The target is a Tli4 family T6SS immunity protein from Burkholderia.

Target sequence: MIGGKPFPGFDATLSVALVPGTPSVFVVKLRESVDIDQQASLLDGLPAFEIQLKSLTGRYKILRKGKRQFAGMQAEELLMAISEDGVQKYHFYLLAPGVERDLSKPHTAIQLLFGAAPDSITSASEATSPVNEAQAIQAWDTVLNSFHYRGPSTK

Starting minibinder sequence: EELVVVIGPNAEVKSKGGVTVEATVNSVVEDDDDDDDLDIYISIYLRISYLDDDGDEYVLDIYLELRLR

Predicted complex (target, then binder):
């Protein structure tokens, strides 16, 4: 890469703590999409991820997986519930690869996470999700449906 | 170099690559009924300015809404 850049021109992460004092967080990662991103897939990695989950966690189930539209982009989503040692977790993921050199369609990764990792717990009641499955799904669909860009301007 | 911008009590933005960040976060917690204690509404306006290699400036505006009920 002589004279060129090996990575995107911008990269930003928004993190939001949702319910104060509880394990609840919303994360958006935005960056300029680059050539290698055009073939990125969340769901292609799922089989390997499931092997890791079966070896490291108690029980999990996939609440939803598939393709969806997000902010005018093609995206993939994966919604999981994980139960271990009296702790209920919800881990929801979205990946939109974006379009190279189109700032109105950036590479976007979104996470909605309820519940703490077991090795960070002081008690199950403090580590468990503050919301139930229906509430978590509703929050996910609400934020994804409301999310939009007011496209960039160019000269 | 990494830039960290704190937005209100519960949010932050980290950025790289010559990005300037301007943000507004509105957070409302409603406790009108004992049955629905946890009703949180968050809206975020985020403006990211980026200066590319040719010296052209781009502005990317983001709006989002999140509700926990």
């Amino acid at each position: 890469m002589i004279g060129g850049k090996p990575f995107p021109g911008f990269d930003a992460t928004l993190s939001v703590a949702l319910v104060p004092g509880t394990p609840s967080v919303f994360v958006v990662k935005l960056r300029e999409s680059v050539d290698i991103d055009q073939q990125a897939s969340l769901l292609d990695g799922l089989p390997a991820f499931e092997i890791q989950l079966k070896s490291l966690t108690g029980r999990y189930k996939i609440l939803r997986k598939g393709k969806r539209q997000f902010a005018g982009m093609q995206a993939e989503e994966l919604l999981m519930a994980i139960s271990e040692d009296g702790v209920q977790k919800y881990h929801f993921y979205l990946l939109a690869p974006g379009v190279e050199r189109d700032l109105s369609k950036p590479h976007t990764a979104i996470q909605l996470l309820f519940g703490a990792a077991p090795d960070s717990i002081t008690s199950a009641s403090e580590a468990t999700s503050p919301v139930n499955e229906a509430q978590a799904i509703q929050a996910w669909d609400t934020v994804l449906n409301s999310f939009h860009y007011r496209g960039p301007s160019t000269k | 170099e990494e830039l960290v911008v704190v937005i209100g009590p519960n949010a932050e933005v980290k950025s790289k690559g010559g990005v300037t960040v301007e943000a507004t976060v509105n957070s409302v917690v409603e406790d009108d009924d004992d049955d629905d204690d946890l009703d949180i509404y968050i809206s975020i306006y985020l403006r990211i300015s980026y200066l590319d290699d040719d010296g052209d400036e781009y502005v990317l505006d983001i709006y989002l809404e999140l509700r926990l009920r």

All structures and changes in binding described here were predicted by computation, and none was checked by experiment.

V19A/Y50A/D61N/L64V underperformed in silico against the starting binder, which remained the template. The complex could not be modelled reliably. Originally, binder Val19 and Tyr50 had covered target Phe10, Asp61 had paired with target Arg150, and Leu64 had met target Phe26 and Phe147. Shrinking hydrophobic side chains may have cost packing, but no single mutation could be blamed.

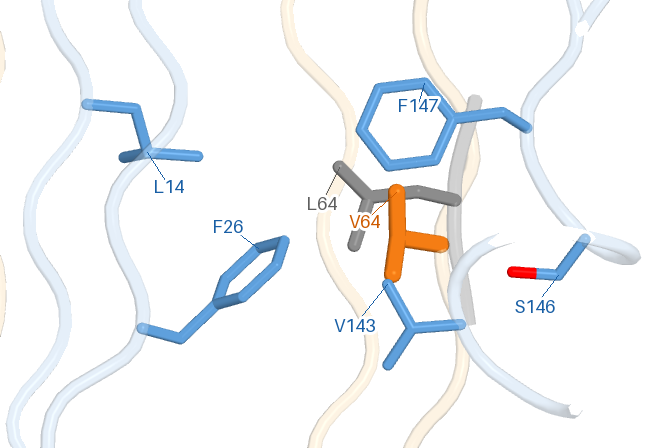
L64V near target Phe26, Val143 and Phe147, with the old side chain in gray, the new one in orange and target residues in blue. In every panel, a dashed line is a polar contact in that particular model; some don't hold up in repeat predictions, and the text doesn't count them.

N10R/G17H/Y50T/Y58N came out behind in the prediction and was dropped. In the template, binder Asn10 made a backbone hydrogen bond with target Ala17, Gly17 grazed target Gly9, and the tyrosines lay against target Phe10 and Leu103. Losing both rings was a plausible liability, although the new binding geometry was too uncertain to show this.

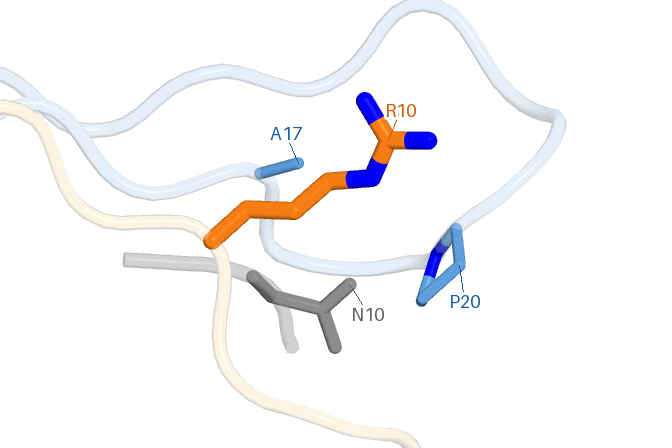
N10R beside target Ala17 and Pro20.

E12H was predicted to diminish binding and was not kept. Binder Glu12, in the second strand, had hydrogen-bonded to target Ser15 backbone to backbone. Histidine can make the same bond, so that contact did not explain the result, and no dependable model of the complex emerged.

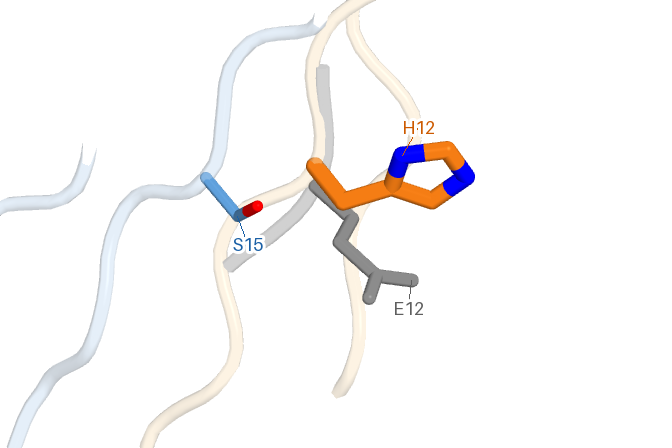
E12H beside target Ser15.

With E65Y, the modelled interaction got stronger, and this design became the template. Binder Glu65, in the fifth strand, had touched and hydrogen-bonded to target Ser146, whereas tyrosine only brushed target Thr142. The binder repositioned, losing the backbone bond from its Asp61 to target Arg150 but bringing its Ile42, Ile44 and Leu46 against target Leu18, Val16 and Leu14, respectively. The benefit probably came from this hydrophobic fit more than from the ring itself.

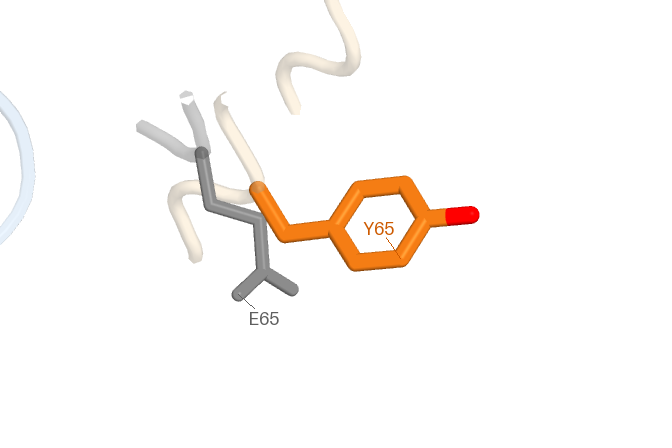
E65Y, with the old binder superimposed on the new pose and no target residue near enough to draw.

V6P left predicted binding about unchanged, and the template was retained. Neither valine nor proline at this position in the binder's first strand made a lasting contact with the target, which may explain the tolerance.

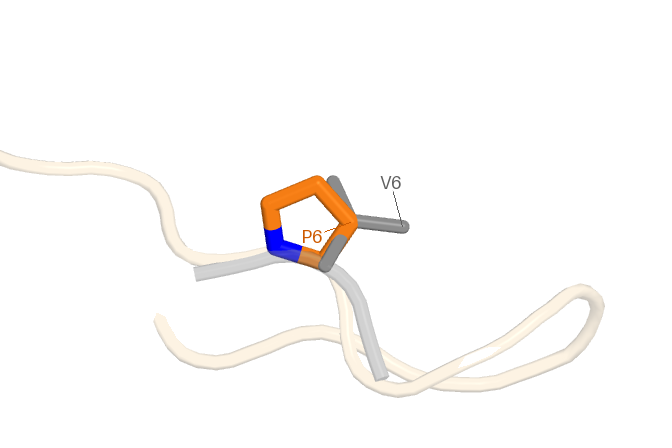
V6P, with no target residue close enough to show.

I62A outperformed the template in silico and replaced it. Binder Ile62 had rested on target Phe147, and alanine kept that contact while adding target Ser146. Binder Ala23 gained target Leu14, and Val25 gained target Val16 and Leu18, although some contacts of binder Asn10 and Val13 disappeared. The smaller side chain may have let the two surfaces settle closer together.

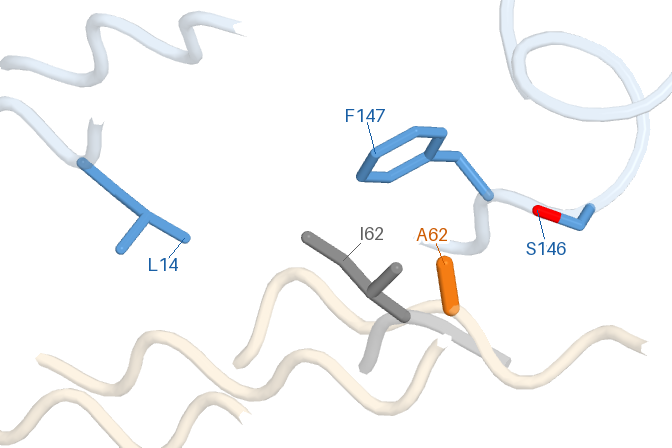
I62A among target Leu14, Ser146 and Phe147.

L64F weakened the modelled interaction and was set aside. Binder Leu64 had lain against target Thr142, Val143 and Ser146. Phenylalanine reached target Leu14, Phe26, Val28 and Phe147 while keeping Val143, but the binder moved and its Ala23 and Val25 lost their partners. The bulky ring appeared to improve its own packing at the expense of the wider fit.

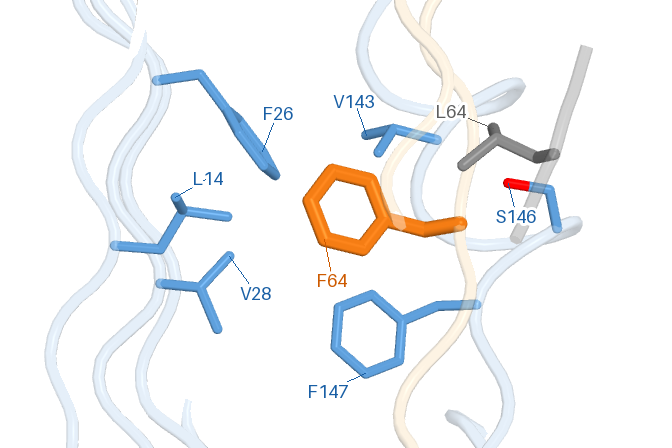
L64F near target Leu14, Phe26, Val28 and Phe147, with the old binder superimposed on the new pose.

I48T came out far behind in the prediction, leaving the template in place. Binder Ile48, in the fourth strand, had made a hydrophobic contact with target Leu30. The mutant could not be placed reliably on the target, but a shorter side chain carrying a hydroxyl would be expected to suit that nonpolar spot poorly.

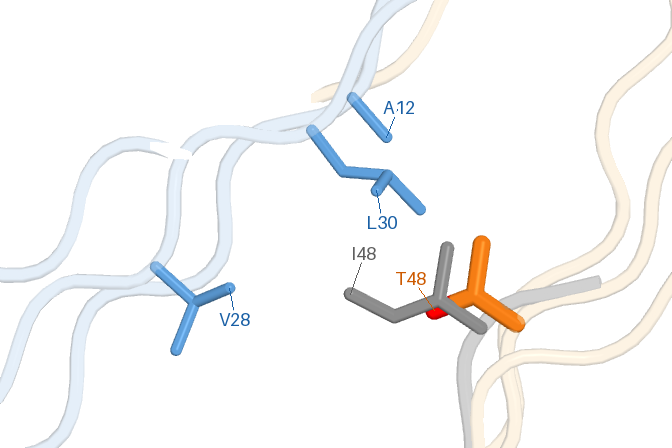
I48T near target Ala12, Val28 and Leu30.

Y50F was predicted to diminish binding sharply and was discarded. Binder Tyr50 had nestled among target Phe10, Leu30, Leu103 and Pro106 and hydrogen-bonded to the Leu103 backbone. Phenylalanine lacks only the hydroxyl, suggesting that this bond anchored the ring, although the mutant's binding arrangement remained unresolved.

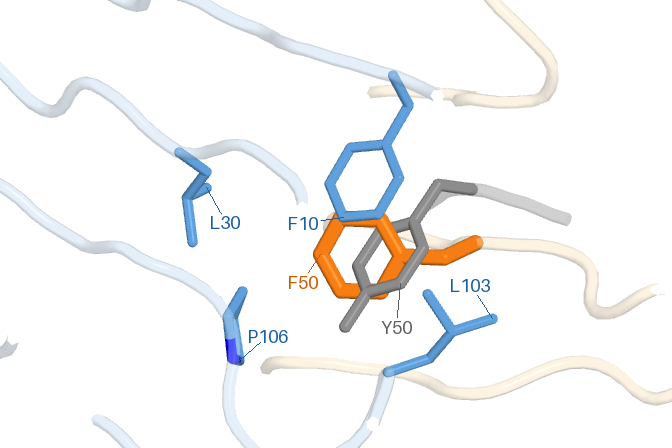
Y50F among target Phe10, Leu30, Leu103 and Pro106.

With L51Y, the modelled interaction got much weaker, so the template stood. Binder Leu51 had only skimmed target Leu103, and tyrosine found no regular partner. Binder Leu64 gained target Leu18 and Phe26, while Ala23 and Val25 lost their hold on target Leu14, Val16 and Leu18. The local contacts did not account for so large an effect.

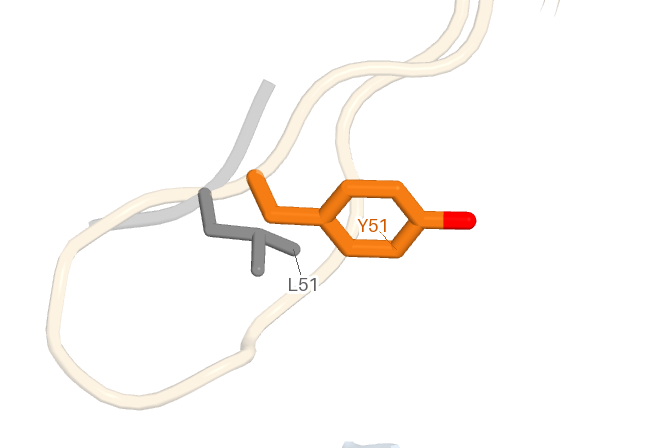
L51Y, with no target residue within drawing range.

R47T underperformed by a wide margin in silico and was also dropped. Neither arginine nor threonine at this fourth-strand position engaged the target consistently. Some contacts formed elsewhere, while binder Ala23 lost target Leu14, and Val25 and Ser27 lost target Leu18. Any effect was presumably indirect.

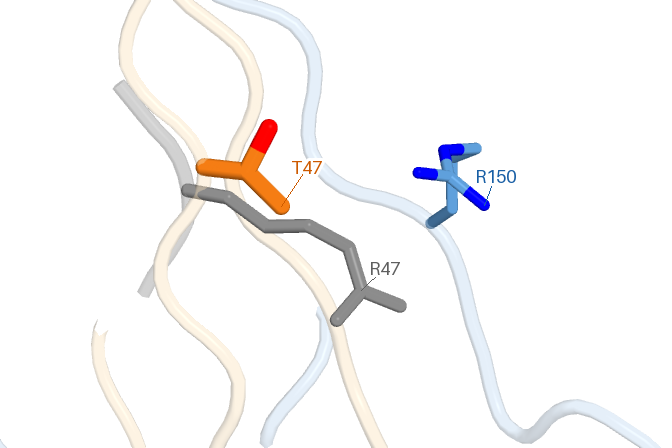
R47T near target Arg150.

E12I/S15A/V19G/S43Y fell far behind in the prediction and was not adopted. Binder Ile12 preserved the backbone bond to target Ser15, Ala15 still touched target Ala12, and position 43 stayed out of the interface. Glycine, however, gave up the contacts of binder Val19 with target Phe10 and Ala12. This was the clearest local loss, though its contribution was not isolated.

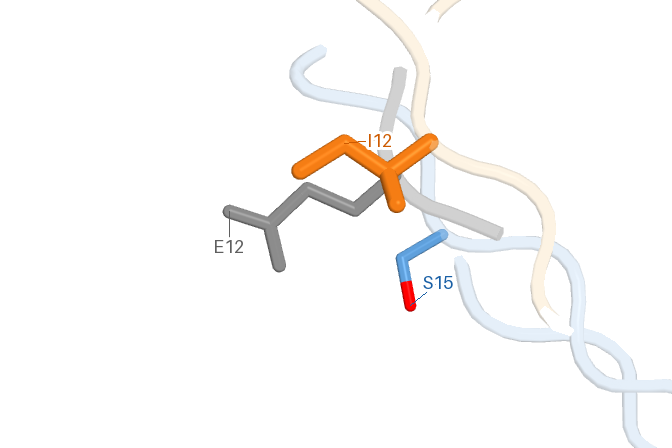
E12I beside target Ser15.

V25P/L38E/I48V/E57Q was predicted to diminish binding, and the template was kept. The binder shifted, with Pro25 losing target Val16 and Leu18 and Glu38 losing a backbone hydrogen bond to target Gln135. Binder Val48 merely grazed target Leu14, whereas isoleucine had reached Leu30. Binder Gln57 retained its backbone pairing with target Ser153. Reduced hydrophobic contact offered a possible explanation.

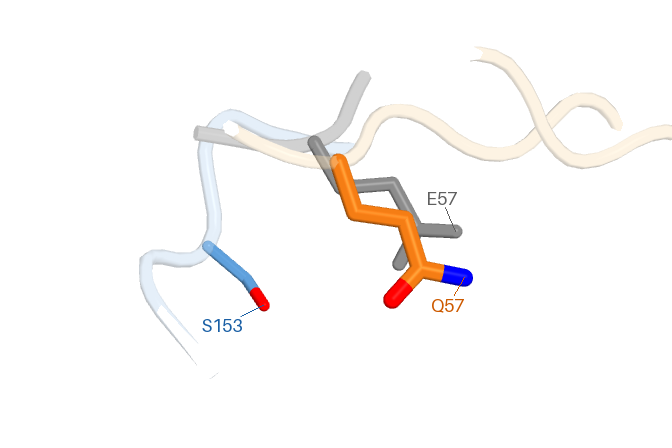
E57Q beside target Ser153.

E57D underperformed in silico and went no further. The binder's backbone bond to target Ser153 survived, but its Asp61 lost side-chain contact with target Arg150, and its Leu68 left target Ala139. Since the charge was unchanged, aspartate's shorter reach or lower preference for strands may have mattered.

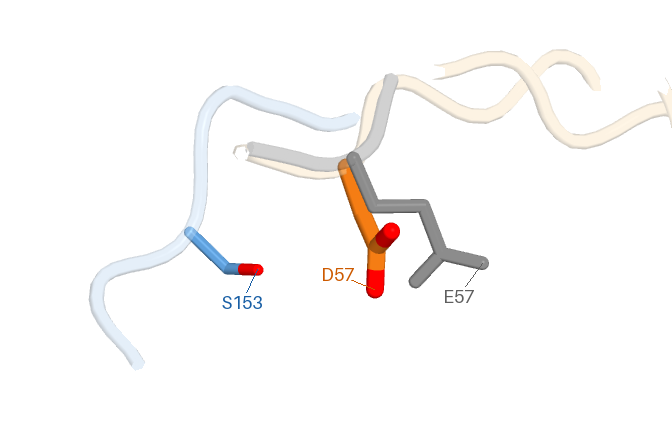
E57D beside target Ser153.

D52G came out level in the prediction, so the template did not change. Both aspartate and glycine made only glancing contact with target Leu103. Binder Asp56 gained target Pro152, while Leu46 lost target Phe26 and Tyr58 lost target Gly151. The acidic side chain seemed to contribute little.

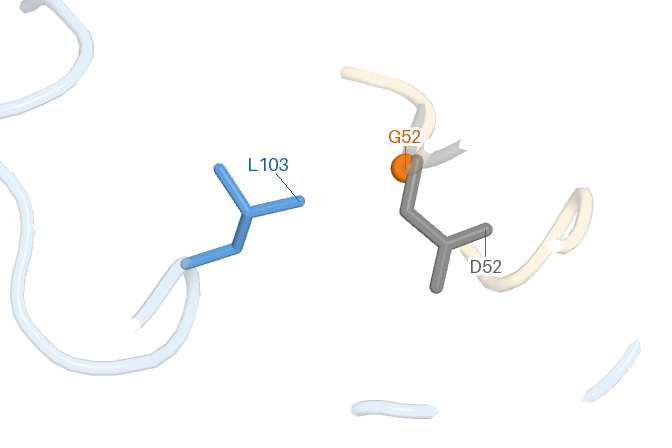
D52G near target Leu103.

L68F made little difference to predicted binding and was not carried forward. Binder Leu68 had lain along target Gln135, Gln138 and Ala139. Phenylalanine kept Ala139 and reached the hydrophobic target residues Val19, Phe114 and Val131. Those gains may have been offset elsewhere, as binder Ser27 and Arg67 lost hydrogen bonds to target Leu18 and Gln138.

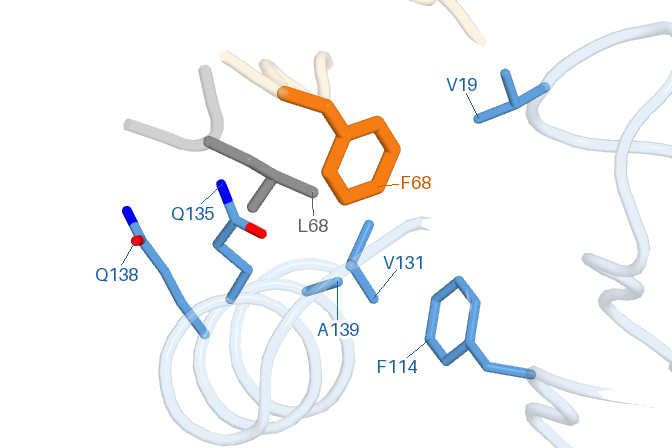
L68F near target Val19, Phe114, Val131 and Ala139.

With N10V/D52I/L64T/L66H, the modelled interaction got weaker, and the template stayed. Binder Val10 lacked the earlier backbone bond to target Ala17, while Ile52 settled against target Leu103. Binder Thr64 lost target Val143, and His66 traded target Ala139 for a hydrogen bond to Gln138. Polar replacements for the leucines may have suited this helix face poorly, but the mutations were not tested separately.

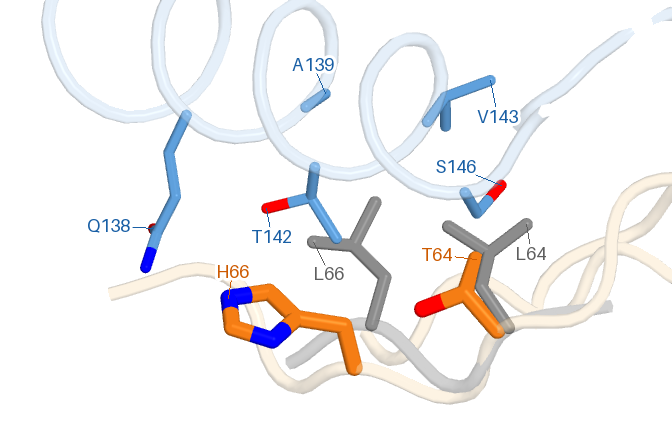
L66H and L64T along target Gln138, Ala139, Thr142, Val143 and Ser146.

V6P/P9A/E12I/L64I was predicted to boost binding and became the template. Binder positions 6 and 9 stayed clear of the target, and Ile12 kept the backbone bond to target Ser15. Binder Ile64 retained target Val143 and exchanged Thr142 and Ser146 for Phe26 and Phe147. Binder Ile42 and Ile44 gained target Leu18 and Phe26, although Val25 and Ser27 lost Leu18. Isoleucine may have reached the aromatic patch without phenylalanine's bulk, but the credit belonged to the combination.

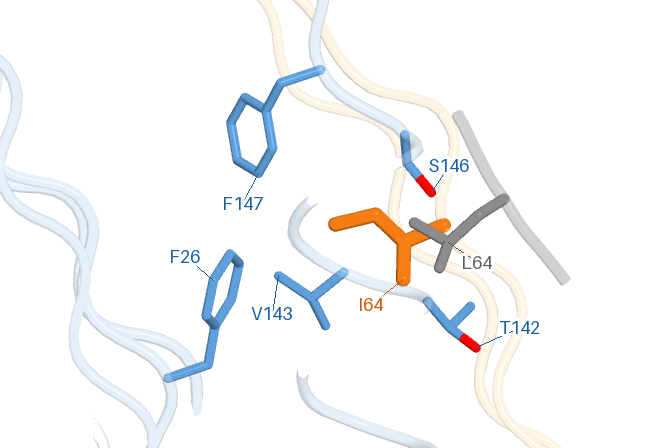
L64I among target Phe26, Thr142, Val143, Ser146 and Phe147.

This last design was the best overall. It carried V6P/P9A/E12I/I62A/L64I/E65Y and came out far ahead of the starting binder in the prediction, with a confidently modelled interface.

Final sequence: EELVVPIGANAIVKSKGGVTVEATVNSVVEDDDDDDDLDIYISIYLRISYLDDDGDEYVLDAYIYLRLR

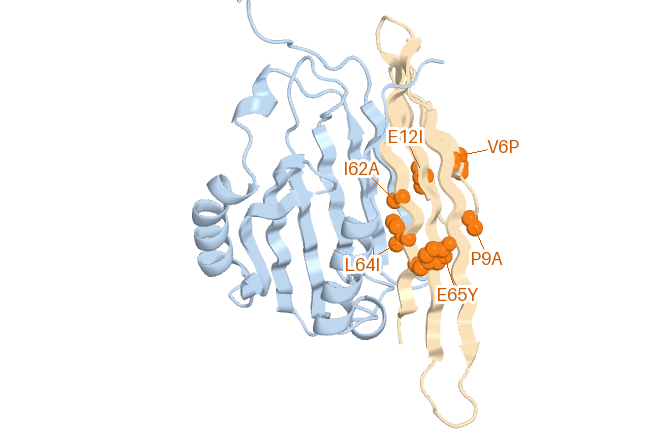
The final complex, with the target in pale blue, the binder in pale orange and side chains that differ from the start as orange spheres.

The predictions favored a binder that paired with the target's strands on both sides of a hydrophobic surface. Binder residues 10, 12, 14 and 16 made backbone bonds along the target stretch from Asp11 to Ala17, while residues 57, 59, 61 and 63 did so from Ser146 to Ser153. Binder Glu57 and Asp61 added salt bridges to target Lys155 and Arg150.

Between these edges, the models favored aliphatic side chains at binder positions 19, 23, 25, 42, 44, 46, 48, 60, 64 and 66, covering target residues such as Phe10, Leu14, Leu18, Phe26, Leu30, Val143 and Phe147. The clearest preferences were for isoleucine over threonine at 48, tyrosine with its hydroxyl at 50, a small residue at 62, and tyrosine over glutamate at 65. Position 64 did best with leucine or isoleucine, the latter seen only in combination.

The predictions argued against a ring at binder position 64, histidine at 12, aspartate at 57, and stripping or polarizing the hydrophobic face. They also favored keeping binder Arg47 and Leu51, whose replacement was costly even though neither made much direct contact with the target.